Mutations in a nanobody designed against an anticodon-binding domain-containing protein

The target is an anticodon-binding domain-containing protein from the Parcubacteria group.

Target sequence: MGSYGIGIGRLMGTIVELFADDKGLIWPESVAPFKLHIIELPSNKIEVKKMAEKIYKKVGEANVLYDDRDLRAGEKFADADLLGVPIQIIVSEKNIDSGKLELKNRKTGETKMISESEIDNLF

Starting nanobody, numbered sequentially like the target: QVQLVESGGGLVQAGGSLRLSCTASGYLDSNARRAWYRQAPGKERELVAAIARIGRIKYADSVKGRFTISRDNTKNTVSLQMDSLKPEDTAVYYCNAQELRLEPFEKVEFWGQGTQVTVSS

Modelled complex:
Amino acid sequence: MGSYGIGIGRLMGTIVELFADDKGLIWPESVAPFKLHIIELPSNKIEVKKMAEKIYKKVGEANVLYDDRDLRAGEKFADADLLGVPIQIIVSEKNIDSGKLELKNRKTGETKMISESEIDNLF
Amino acid sequence: QVQLVESGGGLVQAGGSLRLSCTASGYLDSNARRAWYRQAPGKERELVAAIARIGRIKYADSVKGRFTISRDNTKNTVSLQMDSLKPEDTAVYYCNAQELRLEPFEKVEFWGQGTQVTVSS
Repeated sequence: MGSYGIGIGRLMGTIVELFADDKGLIWPESVAPFKLHIIELPSNKIEVKKMAEKIYKKVGEANVLYDDRDLRAGEKFADADLLGVPIQIIVSEKNIDSGKLELKNRKTGETKMISESEIDNLF
Repeated sequence: QVQLVESGGGLVQAGGSLRLSCTASGYLDSNARRAWYRQAPGKERELVAAIARIGRIKYADSVKGRFTISRDNTKNTVSLQMDSLKPEDTAVYYCNAQELRLEPFEKVEFWGQGTQVTVSS
């Protein structure tokens, strides 16, 4: 999570009382402040950062919370669950060579592997 | 079950205009991706225009400035205004809709049956 000047307290209203679990917020899609959370995992491969930036530009900065911080994966996952954007994309060294991205449903934890070419059809 | 029904195709002289319409019957999320594809004889199906889930509009380079996609959410209808038509625009035009559903977590896609557009020289 980059420092965006938005704290959890500013999101505390009725949404927190209705939509949360033990890990944090779960925004309903219709009122979520972002449509997508991009989680760029740490990697020495520049392709990981290039892919994350490509998705960020393609979907549009106003719609996306982009986590490009130099932090461990677990810290980024914990922050993503805390902030509760309903759809997460994980960009990782593990999947970059196959052109795959991990799409995650924040509420259920269910994941799907998608290709980069599917981004235009999904967002 | 969602069905997409296209209308508005036909025969038109080069330089003319047509307006395609596609209405969804059944439940389709109002923010679903809506698109028009076309397939000319002997060619692969290609994207013509799309309105993304986030509202961003994209056009194929070959139709920019001539075609306009629009959406009417009250009627669950997407339209394609086609101006300055060329013989190269002759094709079957297909309406497409896609949703990312969260529960269950899956992509779903729907296609119309297609409508013929023929542009005579």

All structures and binding outcomes described here are computational predictions, not measurements.

1. The first mutant is E103K/E106D, in CDR3. Binder E103 forms a salt bridge with target K107, while E106 only grazes target K112. The mutant is expected to be a far weaker binder than the starting design, which remains the incumbent. No reliable binding mode emerges. Setting a lysine opposite a lysine probably turns attraction into repulsion, although E106D may also contribute.

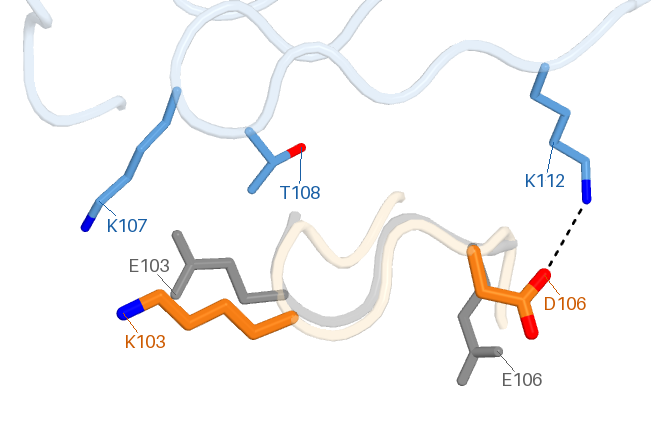
E103K/E106D beside target K107, T108 and K112, with old side chains gray, new ones orange and target residues blue. The close-ups each come from a single predicted structure, whose polar contacts are dashed; the text counts only contacts that most of the models share.

2. In R56Y/K107S, the CDR2 arginine being replaced hydrogen-bonds to the backbone of target K58, and the binder's CDR3 lysine pairs with target E118 and rests against L122. The mutant ranks worse. Y56 keeps the hydrogen bond, but S107 scarcely reaches the target, and binder F105 loses its backbone bond to target K112. Despite some new contacts elsewhere, serine may be too small to cover target L122.

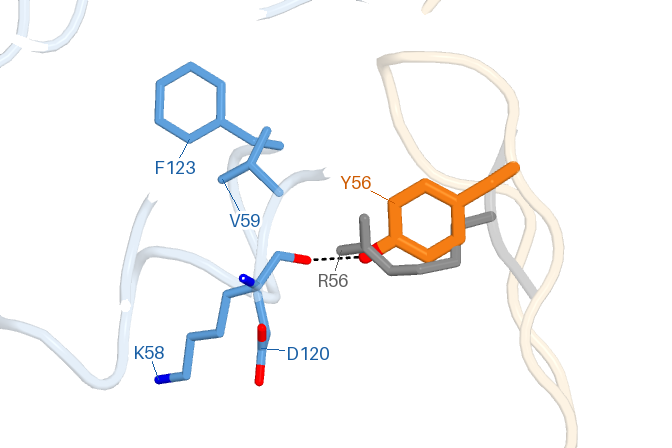
R56Y with target K58, V59, D120 and F123.

3. L100I/E103Q alters the CDR3 leucine lying against target I87 and L103, along with the glutamate paired with target K107. The predicted effect is strongly negative, and the complex cannot be modelled with confidence. Glutamine lacks the charge for a salt bridge, and isoleucine, which branches nearer the backbone, may fit the hydrophobic patch poorly. Either could be responsible.

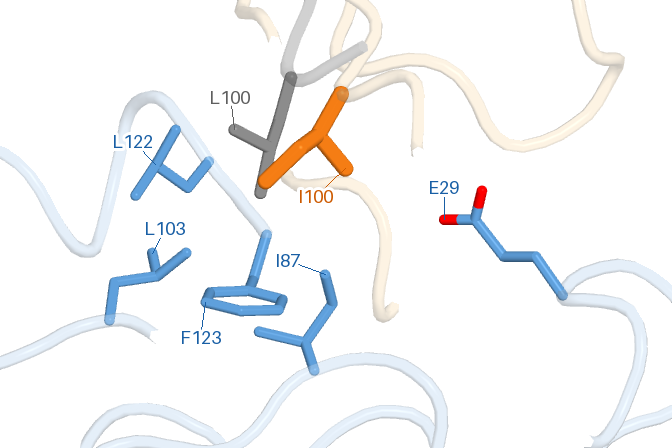
L100I among target E29, I87, L103, L122 and F123.

4. R53I/F105R changes CDR2 and CDR3 together. Binder R53 forms a salt bridge with target E29 and touches F123. Binder F105 lies across target L103 to N105 and E110 to K112, with a backbone hydrogen bond to K112. The mutant comes out far behind in the prediction, with no dependable pose. Plausibly, isoleucine forfeits the ion pair while arginine brings positive charge close to target K104 and K112.

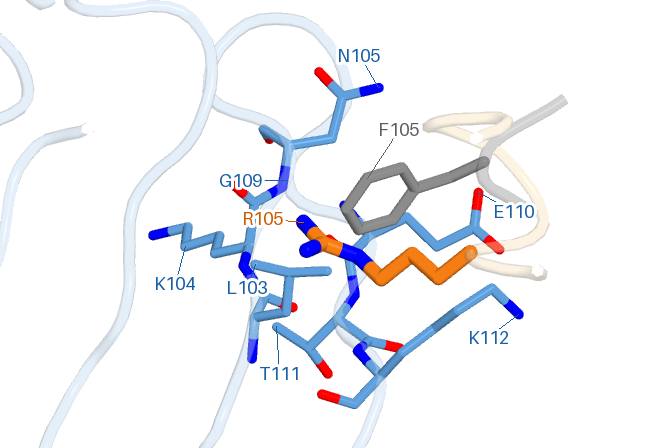
F105R, overlaid on the incumbent's pose, with target L103 to N105 and G109 to K112.

5. R33Q/R56I replaces two arginines. R33, in CDR1, bonds to the backbone of target D120 and contacts N121, while R56 bonds to the backbone of target K58. The pair is predicted to impair binding severely, leaving the nanobody's placement uncertain. Removing both positive charges near the acidic target D120 is a possible cause.

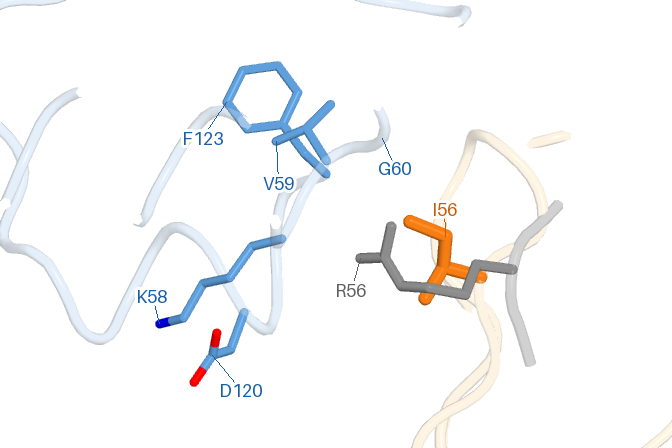
R56I with target K58, V59, G60, D120 and F123.

6. R53T/L100A shortens the arginine that reaches target E29 and F123 and the leucine that covers target I87 and L103. This mutant ranks much worse and yields no trustworthy complex. Threonine cannot supply the salt bridge, and alanine would probably leave the hydrophobic patch underfilled.

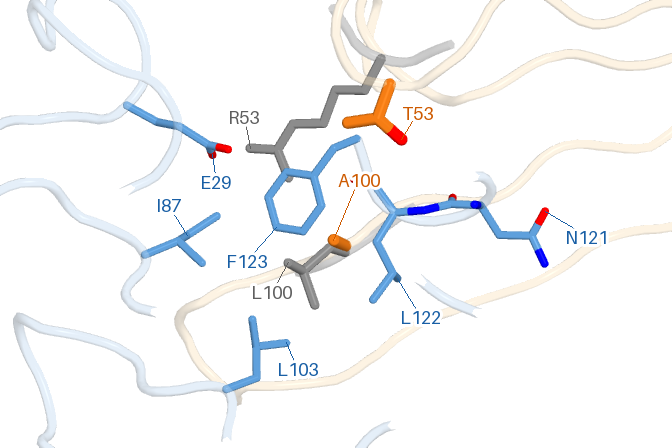
R53T/L100A, overlaid on the incumbent's pose, with target E29, I87, L103 and N121 to F123.

7. L100I/F105H varies two hydrophobic CDR3 residues that both touch target L103, with F105 also spanning the strand from E110 to K112. A much weaker binder is expected, and no pose is well supported. Histidine may be too polar for this surface, but L100I also appears in mutant 3 and could account for the loss itself.

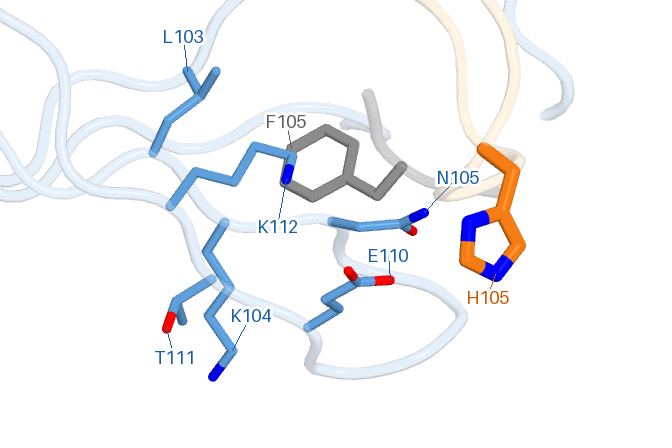
F105H, overlaid on the incumbent's pose, with target L103 to N105 and E110 to K112.

8. A52F/F105L enlarges a CDR2 alanine that just brushes target F123 and swaps the ring lying over the target's strands for an aliphatic side chain. The mutant comes out ahead in the prediction and becomes the incumbent. F52 meets target N121 and F123. L105 retains target L103 and E110 to K112, its backbone bond shifting to E110. Binder R53 gains target I87 as L100 loses it, and binder R56 gives up its bond to target K58. Position 105 apparently needs nonpolar character more than a ring, though neither mutation can be credited alone.

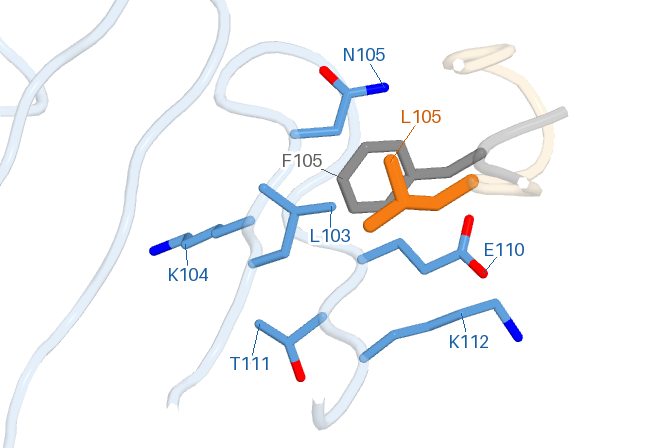
F105L with target L103 to N105 and E110 to K112.

9. R53G/E103Q is built on this new incumbent. Here binder R53 pairs with target E29, touches I87 and F123, and makes a backbone-to-backbone bond with L122. Binder E103 pairs with target K107 and contacts T108. The predicted effect is heavily negative, with no credible docking. Both salt bridges become impossible, and glycine may also loosen the backbone that meets target L122.

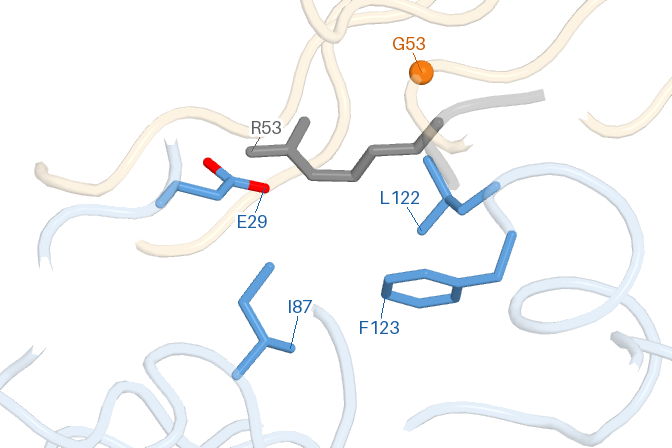
R53G, overlaid on the incumbent's pose, with target E29, I87, L122 and F123.

10. R33Y/L100S changes an arginine now bonded to the backbone of target N121 and a leucine now against target L103 and F123. The mutant ranks far worse, and its binding mode is unresolved. A small, polar serine seems ill suited to these hydrophobic partners, and tyrosine lacks arginine's charge and flexibility.

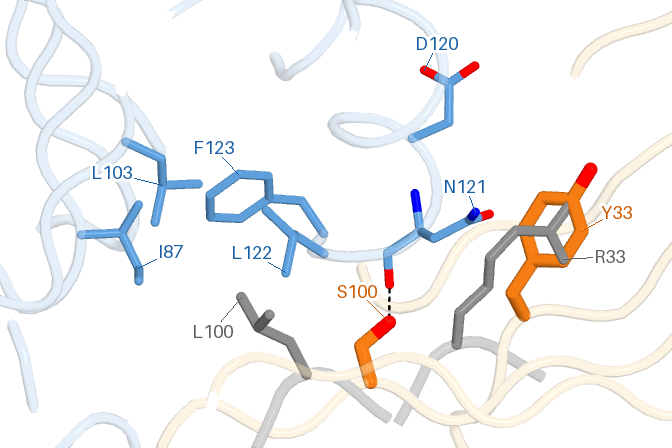
R33Y/L100S with target I87, L103 and D120 to F123.

11. R53K/L102F makes two conservative substitutions, at the arginine linking target E29, I87, L122 and F123, and at a CDR3 leucine that touches target I87 and bonds through its backbone to N105. It is predicted to impair binding greatly. F102 preserves the leucine's contacts and adds target E29. K53 keeps the salt bridge but loses the other interactions, and binder R33 loses its bond to target N121. Charge alone may therefore be insufficient at position 53, although the bulkier F102 could also disturb the shared site.

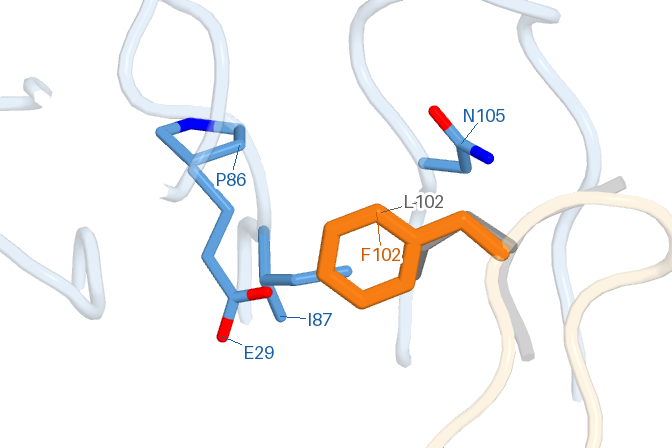
L102F with target E29, P86, I87 and N105.

12. N31Y/R33K lies within CDR1, where N31 hardly touches target E29 and R33 bonds to the backbone of target N121. The mutant is expected to be a stronger binder and takes over as the incumbent. Y31 settles against target E29 and S30 and hydrogen-bonds to the S30 backbone. K33 preserves the N121 bond, and binder F52 gains target L122. The likely explanation is that tyrosine extends the interface while lysine fills arginine's role, but the two are not tested separately.

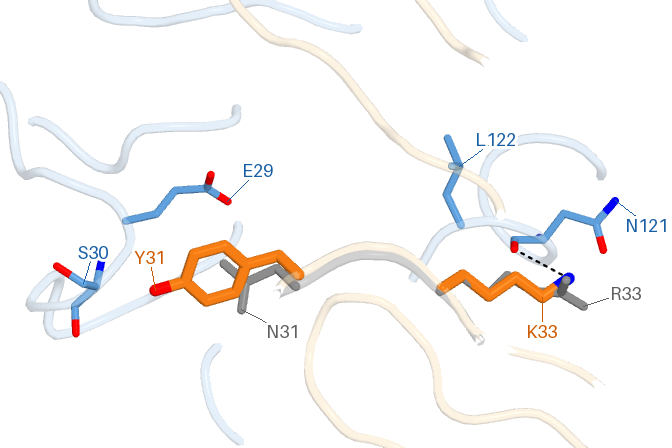
N31Y/R33K with target E29, S30, N121 and L122.

13. R53Y/L100T replaces the arginine that still engages target E29, I87, L122 and F123, and the leucine resting on target L103. It falls far behind the incumbent in the prediction, without a convincing pose. Tyrosine offers bulk but no charge for target E29, while threonine is shorter and more polar than leucine, so both sites may suffer.

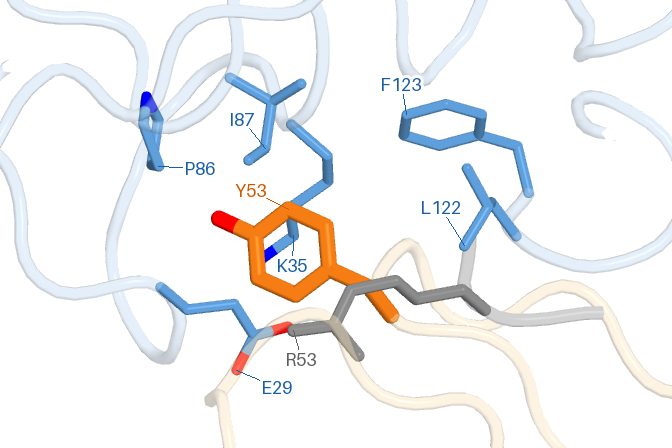
R53Y with target E29, K35, P86, I87, L122 and F123.

14. Y31H/E103N alters the tyrosine bonded to target S30 and the glutamate paired with target K107. The mutant ranks much worse, and the prediction does not settle on a complex. Histidine may fall short of the S30 backbone. Since the starting design docks with no such bond, losing the charge at binder position 103 is the likelier cause.

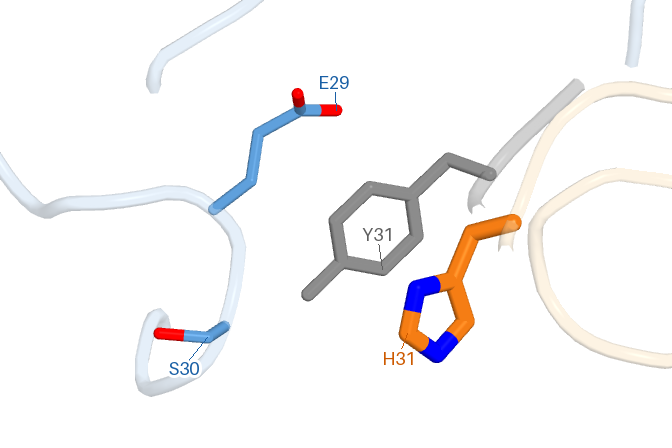
Y31H, overlaid on the incumbent's pose, with target E29 and S30.

15. F52G/K107I removes the ring contacting target N121 to F123 and replaces the binder lysine that pairs with target E118 and touches L122. The predicted effect is positive, and the mutant becomes the incumbent. G52 makes only slight contact, while I107 lies against target K112 and L122. Binder K33 loses its backbone partner at target N121 but gains L122, and binder R56 regains its bond to target K58. Set beside K107S, this suggests that nonpolar bulk at position 107 matters more than the salt bridge. Glycine may also give its neighbours room.

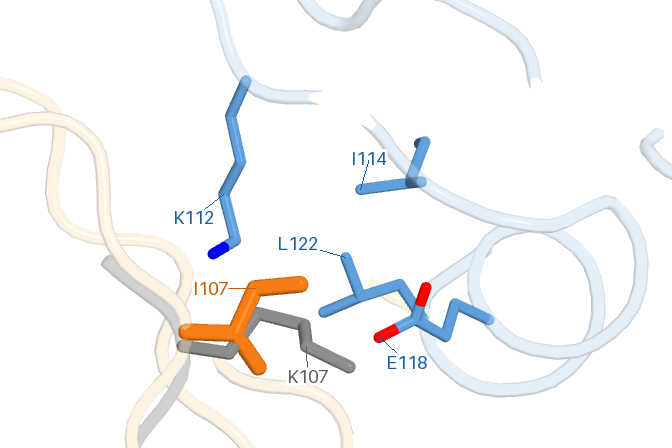
K107I with target K112, I114, E118 and L122.

The best design overall is mutant 15, which carries N31Y/R33K/A52G/F105L/K107I relative to the start. It ranks far better than the starting nanobody, and its interface is predicted with confidence.

Final sequence: QVQLVESGGGLVQAGGSLRLSCTASGYLDSYAKRAWYRQAPGKERELVAAIGRIGRIKYADSVKGRFTISRDNTKNTVSLQMDSLKPEDTAVYYCNAQELRLEPLEIVEFWGQGTQVTVSS

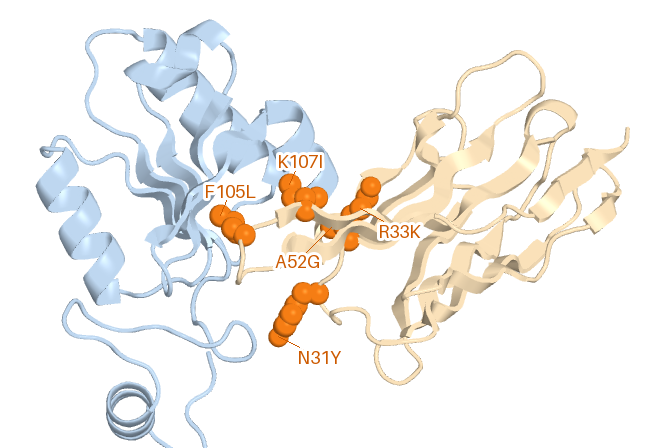
The final complex, with the target pale blue, the binder pale orange and side chains differing from the start as orange spheres.

The predictions favor a hydrophobic CDR3 supported by specific charge pairs, though paired mutations leave each position's role an inference. Binder L100 and L102 cover target I87, with L100 also reaching L103 and L122. Leucine or phenylalanine at binder position 105 suits the target's strands, and isoleucine at 107 suits target K112 and L122. Binder R53 supplies both a charge for target E29 and contact with I87 and F123, while binder E103 pairs with target K107. Every mutant altering R53, L100 or E103 ranks far worse, even with conservative replacements.

Around this core, the predictions favor binder Y31 against target S30, a basic residue at 33 beside target N121, and binder R56 and K58 paired with target D120. Position 52 tolerates very different sizes. They disfavor polar or charged side chains at binder positions 100 and 105, a small polar one at 107, and any loss of charge at 53 or 103.